# Design review: a minibinder against a DUF2508 domain-containing protein from Bacillaceae

Target sequence: MLWRWKGKLKRQFDEKLIAELQKARTEWLEQKQLIEKSVDPSLEVLSALQLAEVKYFFLLREAKHRRITLREVR

Starting binder sequence: MSEESKRRVEKLIKSAQEMIEFIEALLKFLKETGEDSPETVEYLKRHLKNFEKLHKLLKDHPENELSEEALKVFEEFKKE

Folding the sequences together gives this model.
């Protein structure tokens, strides 16, 4: 009983983590493109990149820690 | 502050809020599965506090001072 409940909860959480990771990766890549096209990016633009980067790598680290297959994060 | 800058700040606020909600969900998950070691909980709570600080700074801002303070919070994330 408990291990089946644990498996359900793990699956639900892993799906949320994958979705957030995919979204974070997309946002991070978008911010990187904005910076690459900018001649003199504002502090706000740099802050946006930093936040997206911290978010993405935090989520990526958690996905690795939980052994989620990273091929699904594209 | 320009309309473009307002939109960027609003996106940052939303992104910080999403991370707060995710970390809170992760803490709940770890407690329910018995994977809530004190070391893991401390690590996650530190990041939660940093995202909460960032969220508050972005909402309460004069723009220029907030951006510099936000960068200081980002440096705290690197101290892992």
């Amino acid at each position: 009983m408990l291990w089946r409940w644990k498996g359900k909860l793990k699956r639900q959480f892993d799906e949320k983590l994958i979705a957030e990771l995919q979204k974070a990766r997309t946002e991070w890549l978008e911010q990187k493109q904005l910076i690459e096209k900018s001649v003199d990016p504002s502090l706000e633009v740099l802050s946006a990149l930093q936040l997206a980067e911290v978010k993405y790598f935090f989520l990526l680290r958690e996905a690795k820690h939980r052994r989620i297959t990273l091929r699904e994060v594209r | 502050m320009s309309e473009e800058s307002k939109r960027r700040v609003e996106k940052l606020i939303k992104s910080a809020q999403e991370m707060i909600e995710f970390i809170e969900a992760l803490l709940k998950f770890l407690k329910e599965t018995g994977e809530d070691s004190p070391e893991t909980v401390e690590y996650l709570k530190r990041h939660l506090k940093n995202f909460e600080k960032l969220h508050k700074l972005l909402k309460d801002h004069p723009e220029n001072e907030l951006s510099e303070e936000a960068l200081k919070v980002f440096e705290e994330f690197k101290k892992e």

All structures and outcomes described here were predicted by a model, and none was measured in an experiment.

## 1. S15D

S15D, in helix 1 of the binder, left predicted affinity about the same. Ser15 had made a hydrogen bond to the target's Lys55. Aspartate gave up that bond, rested against target Leu51 and came near the like charge of target Glu27. The new packing may have offset those costs. The starting sequence remained the working design.

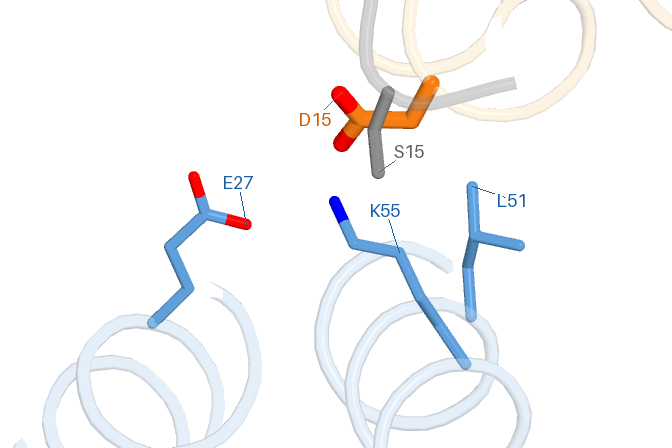
S15D, with the old side chain in gray, the new one in orange and target Glu27, Leu51 and Lys55 in blue. Here and below, any dashes link polar atoms that lie close in one sampled model; the text follows the consensus of the predictions, so the two can differ.

## 2. E18H

The helix 1 substitution E18H was predicted to be tolerated, without a gain, and was not kept. Glu18 had formed salt bridges with target Lys23 and Lys55 while lying close to the target's acidic Glu20 and Glu27. Histidine instead touched Glu20 and hydrogen-bonded to it. Removing attraction and repulsion together plausibly made for an even trade.

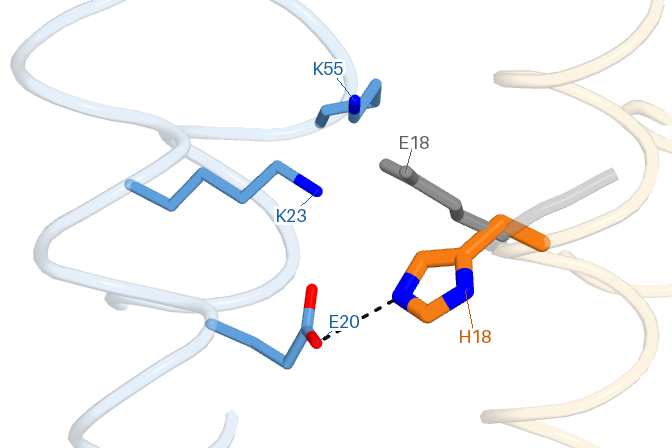
E18H beside target Glu20, Lys23 and Lys55.

## 3. F51S

With F51S, in helix 2, the binder was less likely to bind, by the model. Phe51 had covered the target's Leu51 and Val54, whereas the serine mutant could not be placed on the target with confidence. A small hydroxyl side chain is probably a poor replacement for a ring on this hydrophobic patch. Phe51 stayed.

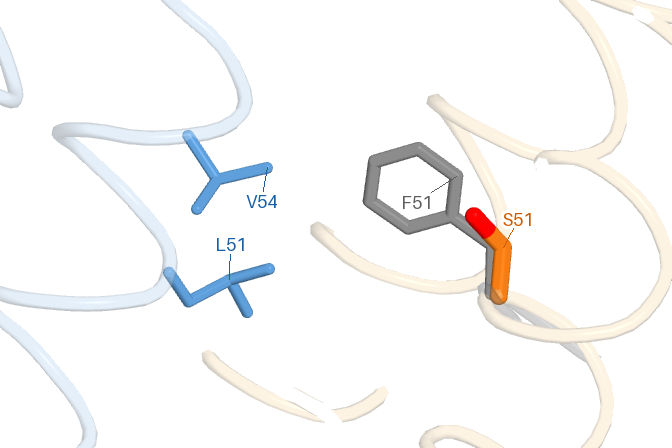
F51S, with the mutant superimposed on the earlier design's pose, near target Leu51 and Val54.

## 4. R8Y

R8Y, early in helix 1, was computed to be neutral. Arg8 had lain against target Val45, and tyrosine extended that contact to target Glu44 and Ala48. The wider footprint brought no evident benefit, so the substitution was set aside.

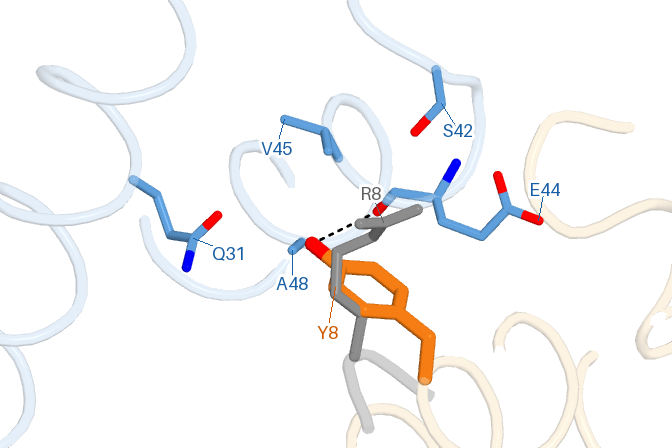
R8Y with nearby target residues, including Glu44, Val45 and Ala48.

## 5. E32F

Predicted affinity held steady with E32F, near the end of helix 1. Glutamate and phenylalanine both leaned on the target's Leu9, so the aromatic ring found no additional partner. The working design kept Glu32.

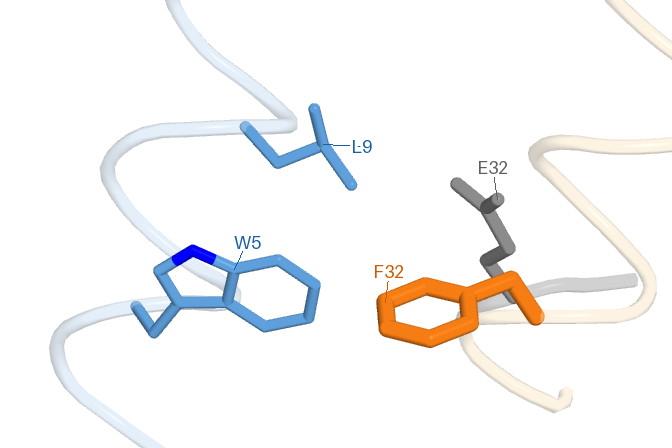
E32F next to target Trp5 and Leu9.

## 6. S15A

S15A was predicted to be damaging and was dropped. Alanine lacks the hydroxyl through which binder Ser15 bonded to target Lys55, and the model found no reliable arrangement for this complex. Aspartate had lost the same bond without penalty, however, so the bond alone cannot explain the result. The position may simply prefer a polar side chain beside the target's charged groups.

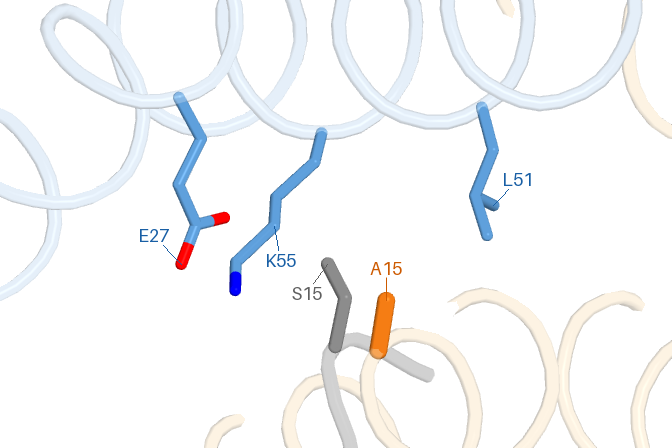
S15A among target Glu27, Leu51 and Lys55.

## 7. Y43R

Y43R, in helix 2, increased predicted affinity greatly. Tyr43 had rested on the target's Phe58 and Arg61, with a hydrogen bond to the latter. Arginine changed partners, forming a salt bridge with target Glu62 and lying against target His65. Its long, positively charged side chain appears well matched to that acidic residue.

Other contacts shifted too and may have contributed. Binder Thr33 gained packing with target Leu9 and Lys10, and binder Glu35 paired with that lysine, while binder Glu18 lost both its bridge to target Lys23 and its unfavorable closeness to target Glu20. This mutant became the working design.

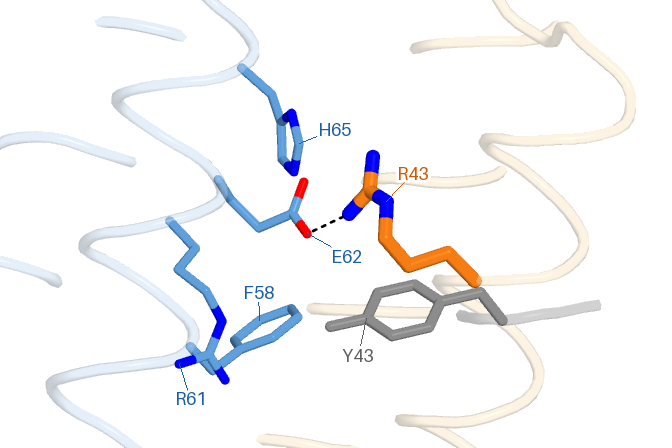
Y43R with target Phe58, Arg61, Glu62 and His65.

## 8. L30E

L30E, in helix 1, was computed to be strongly unfavorable. Leu30 had only grazed target Arg66, and glutamate formed a salt bridge with it. Yet neighboring packing suffered: binder Leu26, Phe29 and Thr33 lost contact with target Glu62, Arg66 and Lys10, respectively. Leucine may help seat this stretch of helix in a way that a new charge pair could not replace. Leu30 was retained.

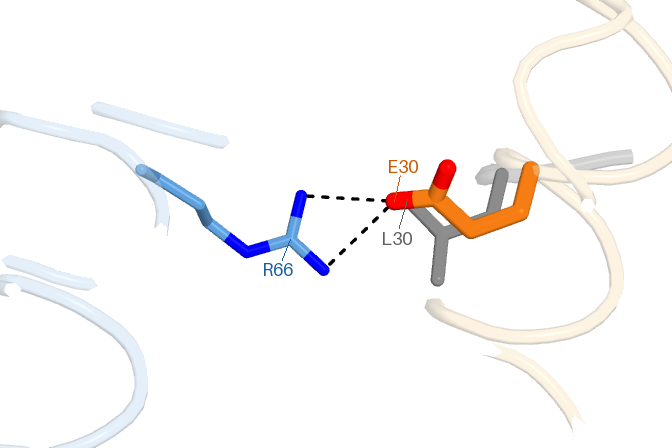
L30E beside target Arg66.

## 9. R43K

Predicted affinity decreased with R43K. Lysine preserved the positive charge but made no lasting contact with the target, giving up arginine's salt bridge to target Glu62 and its packing against target His65. Charge alone thus seemed insufficient, and the longer reach and broader hydrogen bonding of arginine's guanidinium group probably mattered. Arg43 stayed in place.

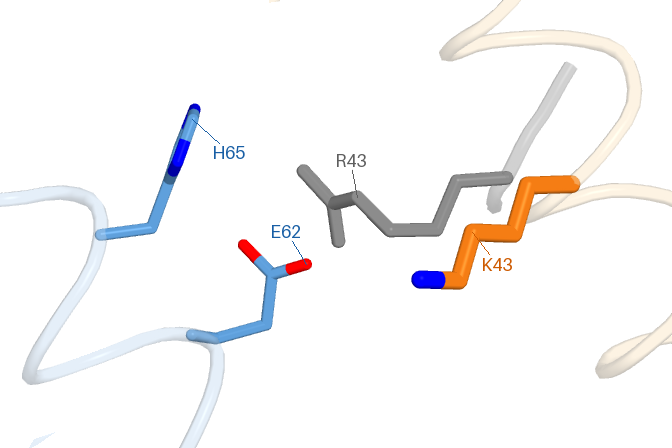
R43K near target Glu62 and His65.

## 10. L66M

L66M, in the loop between helices 2 and 3, left the binder about as likely to bind, by the model. Leu66 had nestled against target Leu43, Leu46 and Ser47, whereas methionine held no consistent contact. The contacts do not explain why this loss cost so little. The substitution was not carried forward.

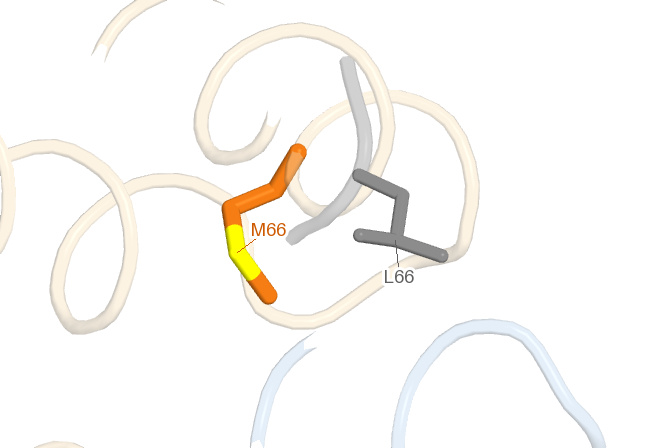
L66M, with the old binder overlaid on the new pose and no target residue close enough to be drawn.

## 11. L26Y/L58F

The pair L26Y/L58F was predicted to be advantageous. In helix 1, Leu26 had contacted target Phe13 and Glu62. Tyrosine kept both, reached target Arg66 and added a hydrogen bond to Glu62. In helix 2, binder Leu58 had no stable target partner, and its replacement only brushed target Leu51. Elsewhere, binder Glu18 regained its salt bridge with target Lys23, and binder Phe51 gained contact with target Leu51.

The contacts suggest a larger role for the tyrosine, but neither substitution was tested alone, so the gain belongs to the pair. Both entered the working design.

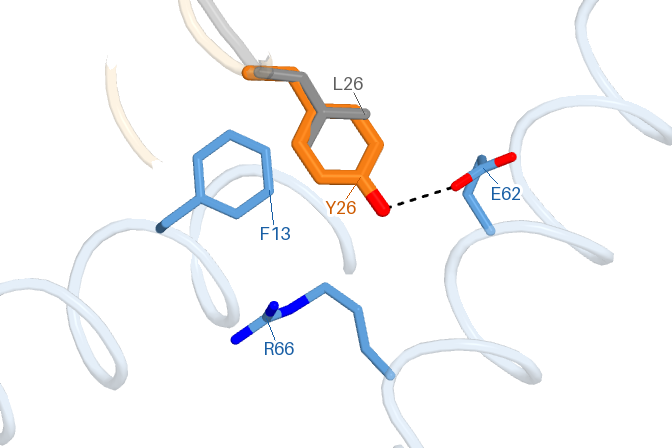
L26Y with target Phe13, Glu62 and Arg66.

## 12. Y26V

Y26V decreased predicted affinity sharply. Valine still touched target Phe13 but lost the tyrosine's contacts with target Glu62 and Arg66, including the hydrogen bond. Binder Phe22 also lost its contact with Phe13. Leucine and tyrosine had both spanned from Phe13 to Glu62, which suggests that valine was too short, and its beta branching may also suit a helix less well. Tyr26 was kept.

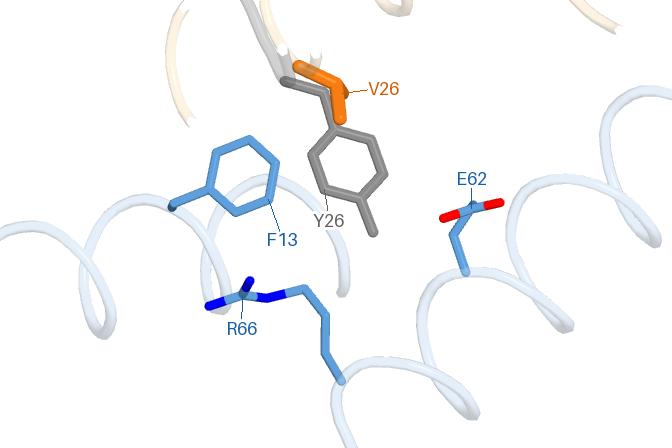
Y26V facing target Phe13, Glu62 and Arg66.

## 13. E65P

E65P, in the loop before helix 3, was computed to be favorable. Glu65 had packed only against target Leu43. Proline fitted against target Leu43, Glu44 and Ser47, and its backbone hydrogen-bonded to Ser47. Farther away, binder His47 gained a hydrogen bond to target Arg61.

Proline restricts the backbone and may have held the loop in a shape suited to this surface. Removing a negative charge near target Glu44 could also have helped. Pro65 joined the working design.

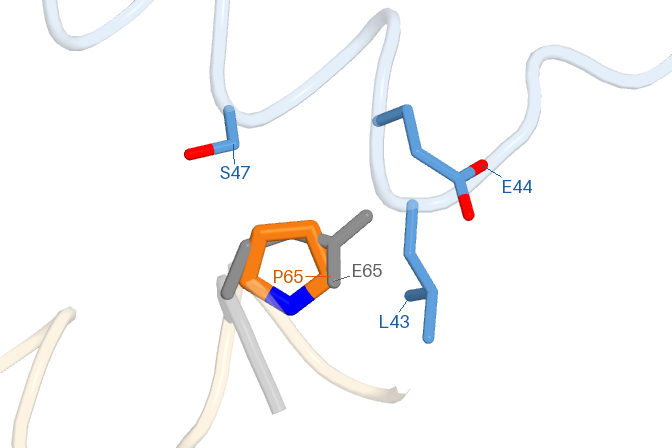
E65P against target Leu43, Glu44 and Ser47.

## 14. F58I

F58I made no clear difference to predicted affinity. The binder's Phe58 had skimmed target Ser47 and Leu51, and isoleucine kept only the light touch on Ser47, while binder Phe51 picked up target Val54. An aromatic ring therefore seemed unnecessary at this marginal position, though the working design retained it.

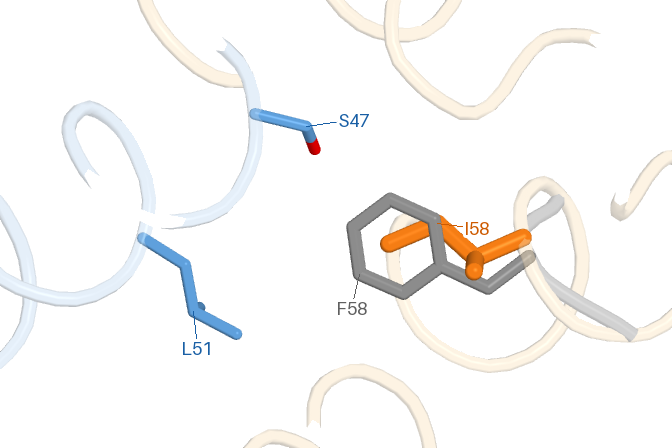
F58I near target Ser47 and Leu51.

## 15. R8Y

Made in the updated working design, R8Y was again computed to be neutral. Binder Arg8 now lay against target Glu44 and Val45, and tyrosine added target Ala48. As before, the extra coverage seemed to count for little, and Arg8 remained.

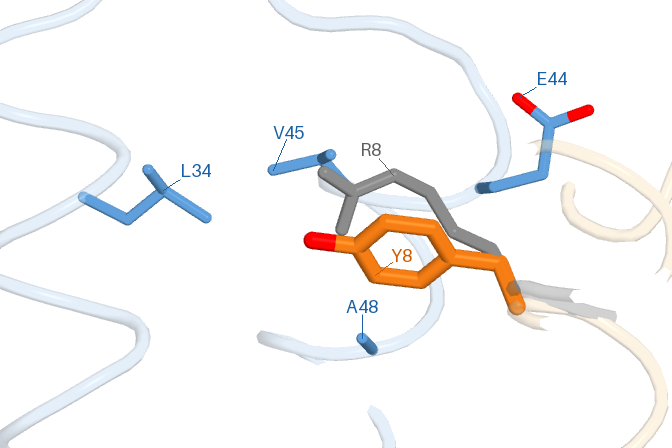
R8Y with target Leu34, Glu44, Val45 and Ala48.

## 16. A25V/F29V

A25V/F29V, both in helix 1, was predicted to be tolerated but no better. At binder position 25, alanine and valine alike made only glancing contact with target Phe13. At position 29, valine retained the phenylalanine's contacts with target Leu9 and Phe13 but lost those with target Lys10 and Arg66. Opposing effects of the two substitutions could not be excluded, and neither was adopted.

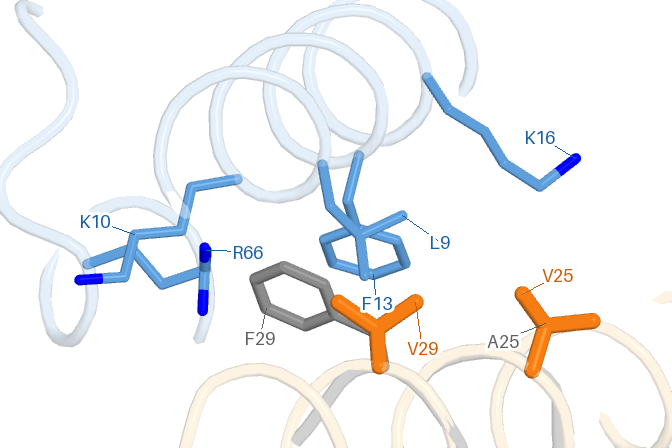
A25V/F29V with target Leu9, Lys10, Phe13, Lys16 and Arg66.

## 17. F29I

By the model, the F29I mutant was about as likely to bind as the working design. Like valine, isoleucine stayed on target Leu9 and Phe13 and let go of target Lys10 and Arg66. The hydrophobic contacts therefore appear to be the useful ones here, and an aliphatic side chain could supply them. Phe29 was left in place.

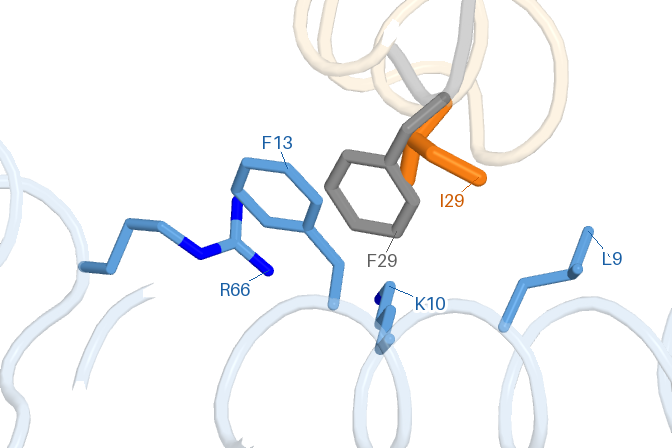
F29I beside target Leu9, Lys10, Phe13 and Arg66.

## 18. E32L

Predicted affinity was essentially unchanged by E32L. Binder Glu32 had made faint contact with target Lys6 and Leu9, and leucine settled more fully against Leu9. As with phenylalanine earlier, a hydrophobic side chain seemed to add little at this end of helix 1, and it was not kept.

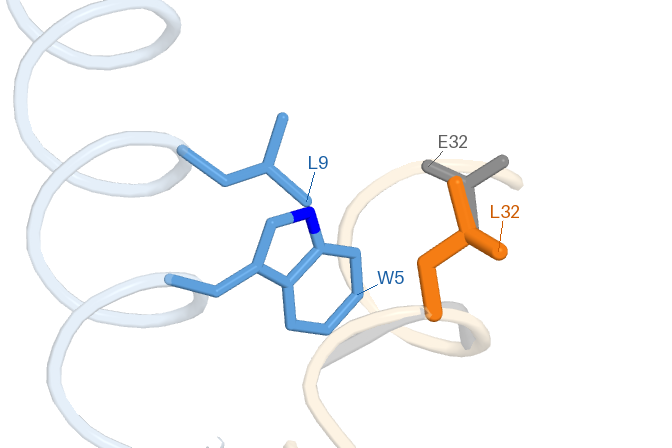
E32L next to target Trp5 and Leu9.

## The final design

The best design overall carried L26Y/Y43R/L58F/E65P. Its predicted affinity was far higher than that of the starting design, and its interface was modelled with confidence.

Final binder sequence: MSEESKRRVEKLIKSAQEMIEFIEAYLKFLKETGEDSPETVERLKRHLKNFEKLHKLFKDHPENPLSEEALKVFEEFKKE

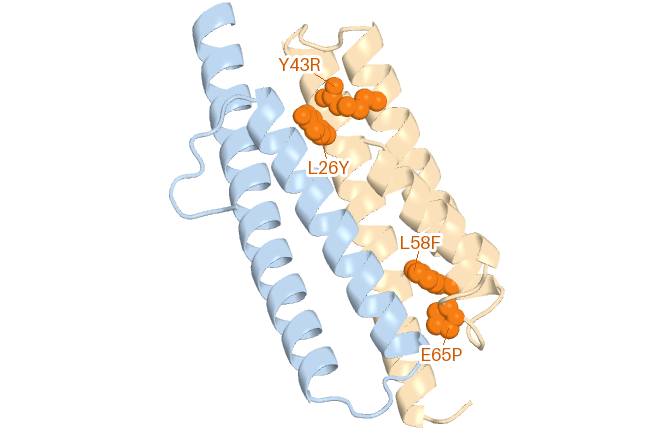
The whole final complex, with the target in pale blue, the binder in pale orange and the side chains of L26Y/Y43R/L58F/E65P as orange spheres.

## What this target wants from a binder

The predictions favor a long hydrophobic face laid along the target's helices. In the final model, binder Met19, Phe22, Ile23, Leu44 and His47 gathered around target Phe58, while binder Phe22, Tyr26 and Phe29 covered target Phe13. Binder Leu12, Phe51, Phe74 and Phe77 met the patch around target Leu51 and Val54. Most of these positions were never varied, so their importance is inferred from contacts.

The largest computed effects clustered near target Glu62 and Arg66. There the predictions favor a binder with arginine at 43, leucine at 30 and a long side chain at 26, with tyrosine able to both pack and hydrogen-bond. Elsewhere they favor proline at 65, a large hydrophobic residue at 51 and a small polar one at 15. Binder positions 8, 18, 32, 58 and 66 accepted the alternatives tried, and position 29 accepted smaller hydrophobic residues.

The substitutions to avoid, by the model, are valine at 26 and glutamate at 30 above all, followed by lysine at 43, serine at 51 and alanine at 15. An added salt bridge or wider footprint is not enough to expect tighter binding, especially if the surrounding packing is lost.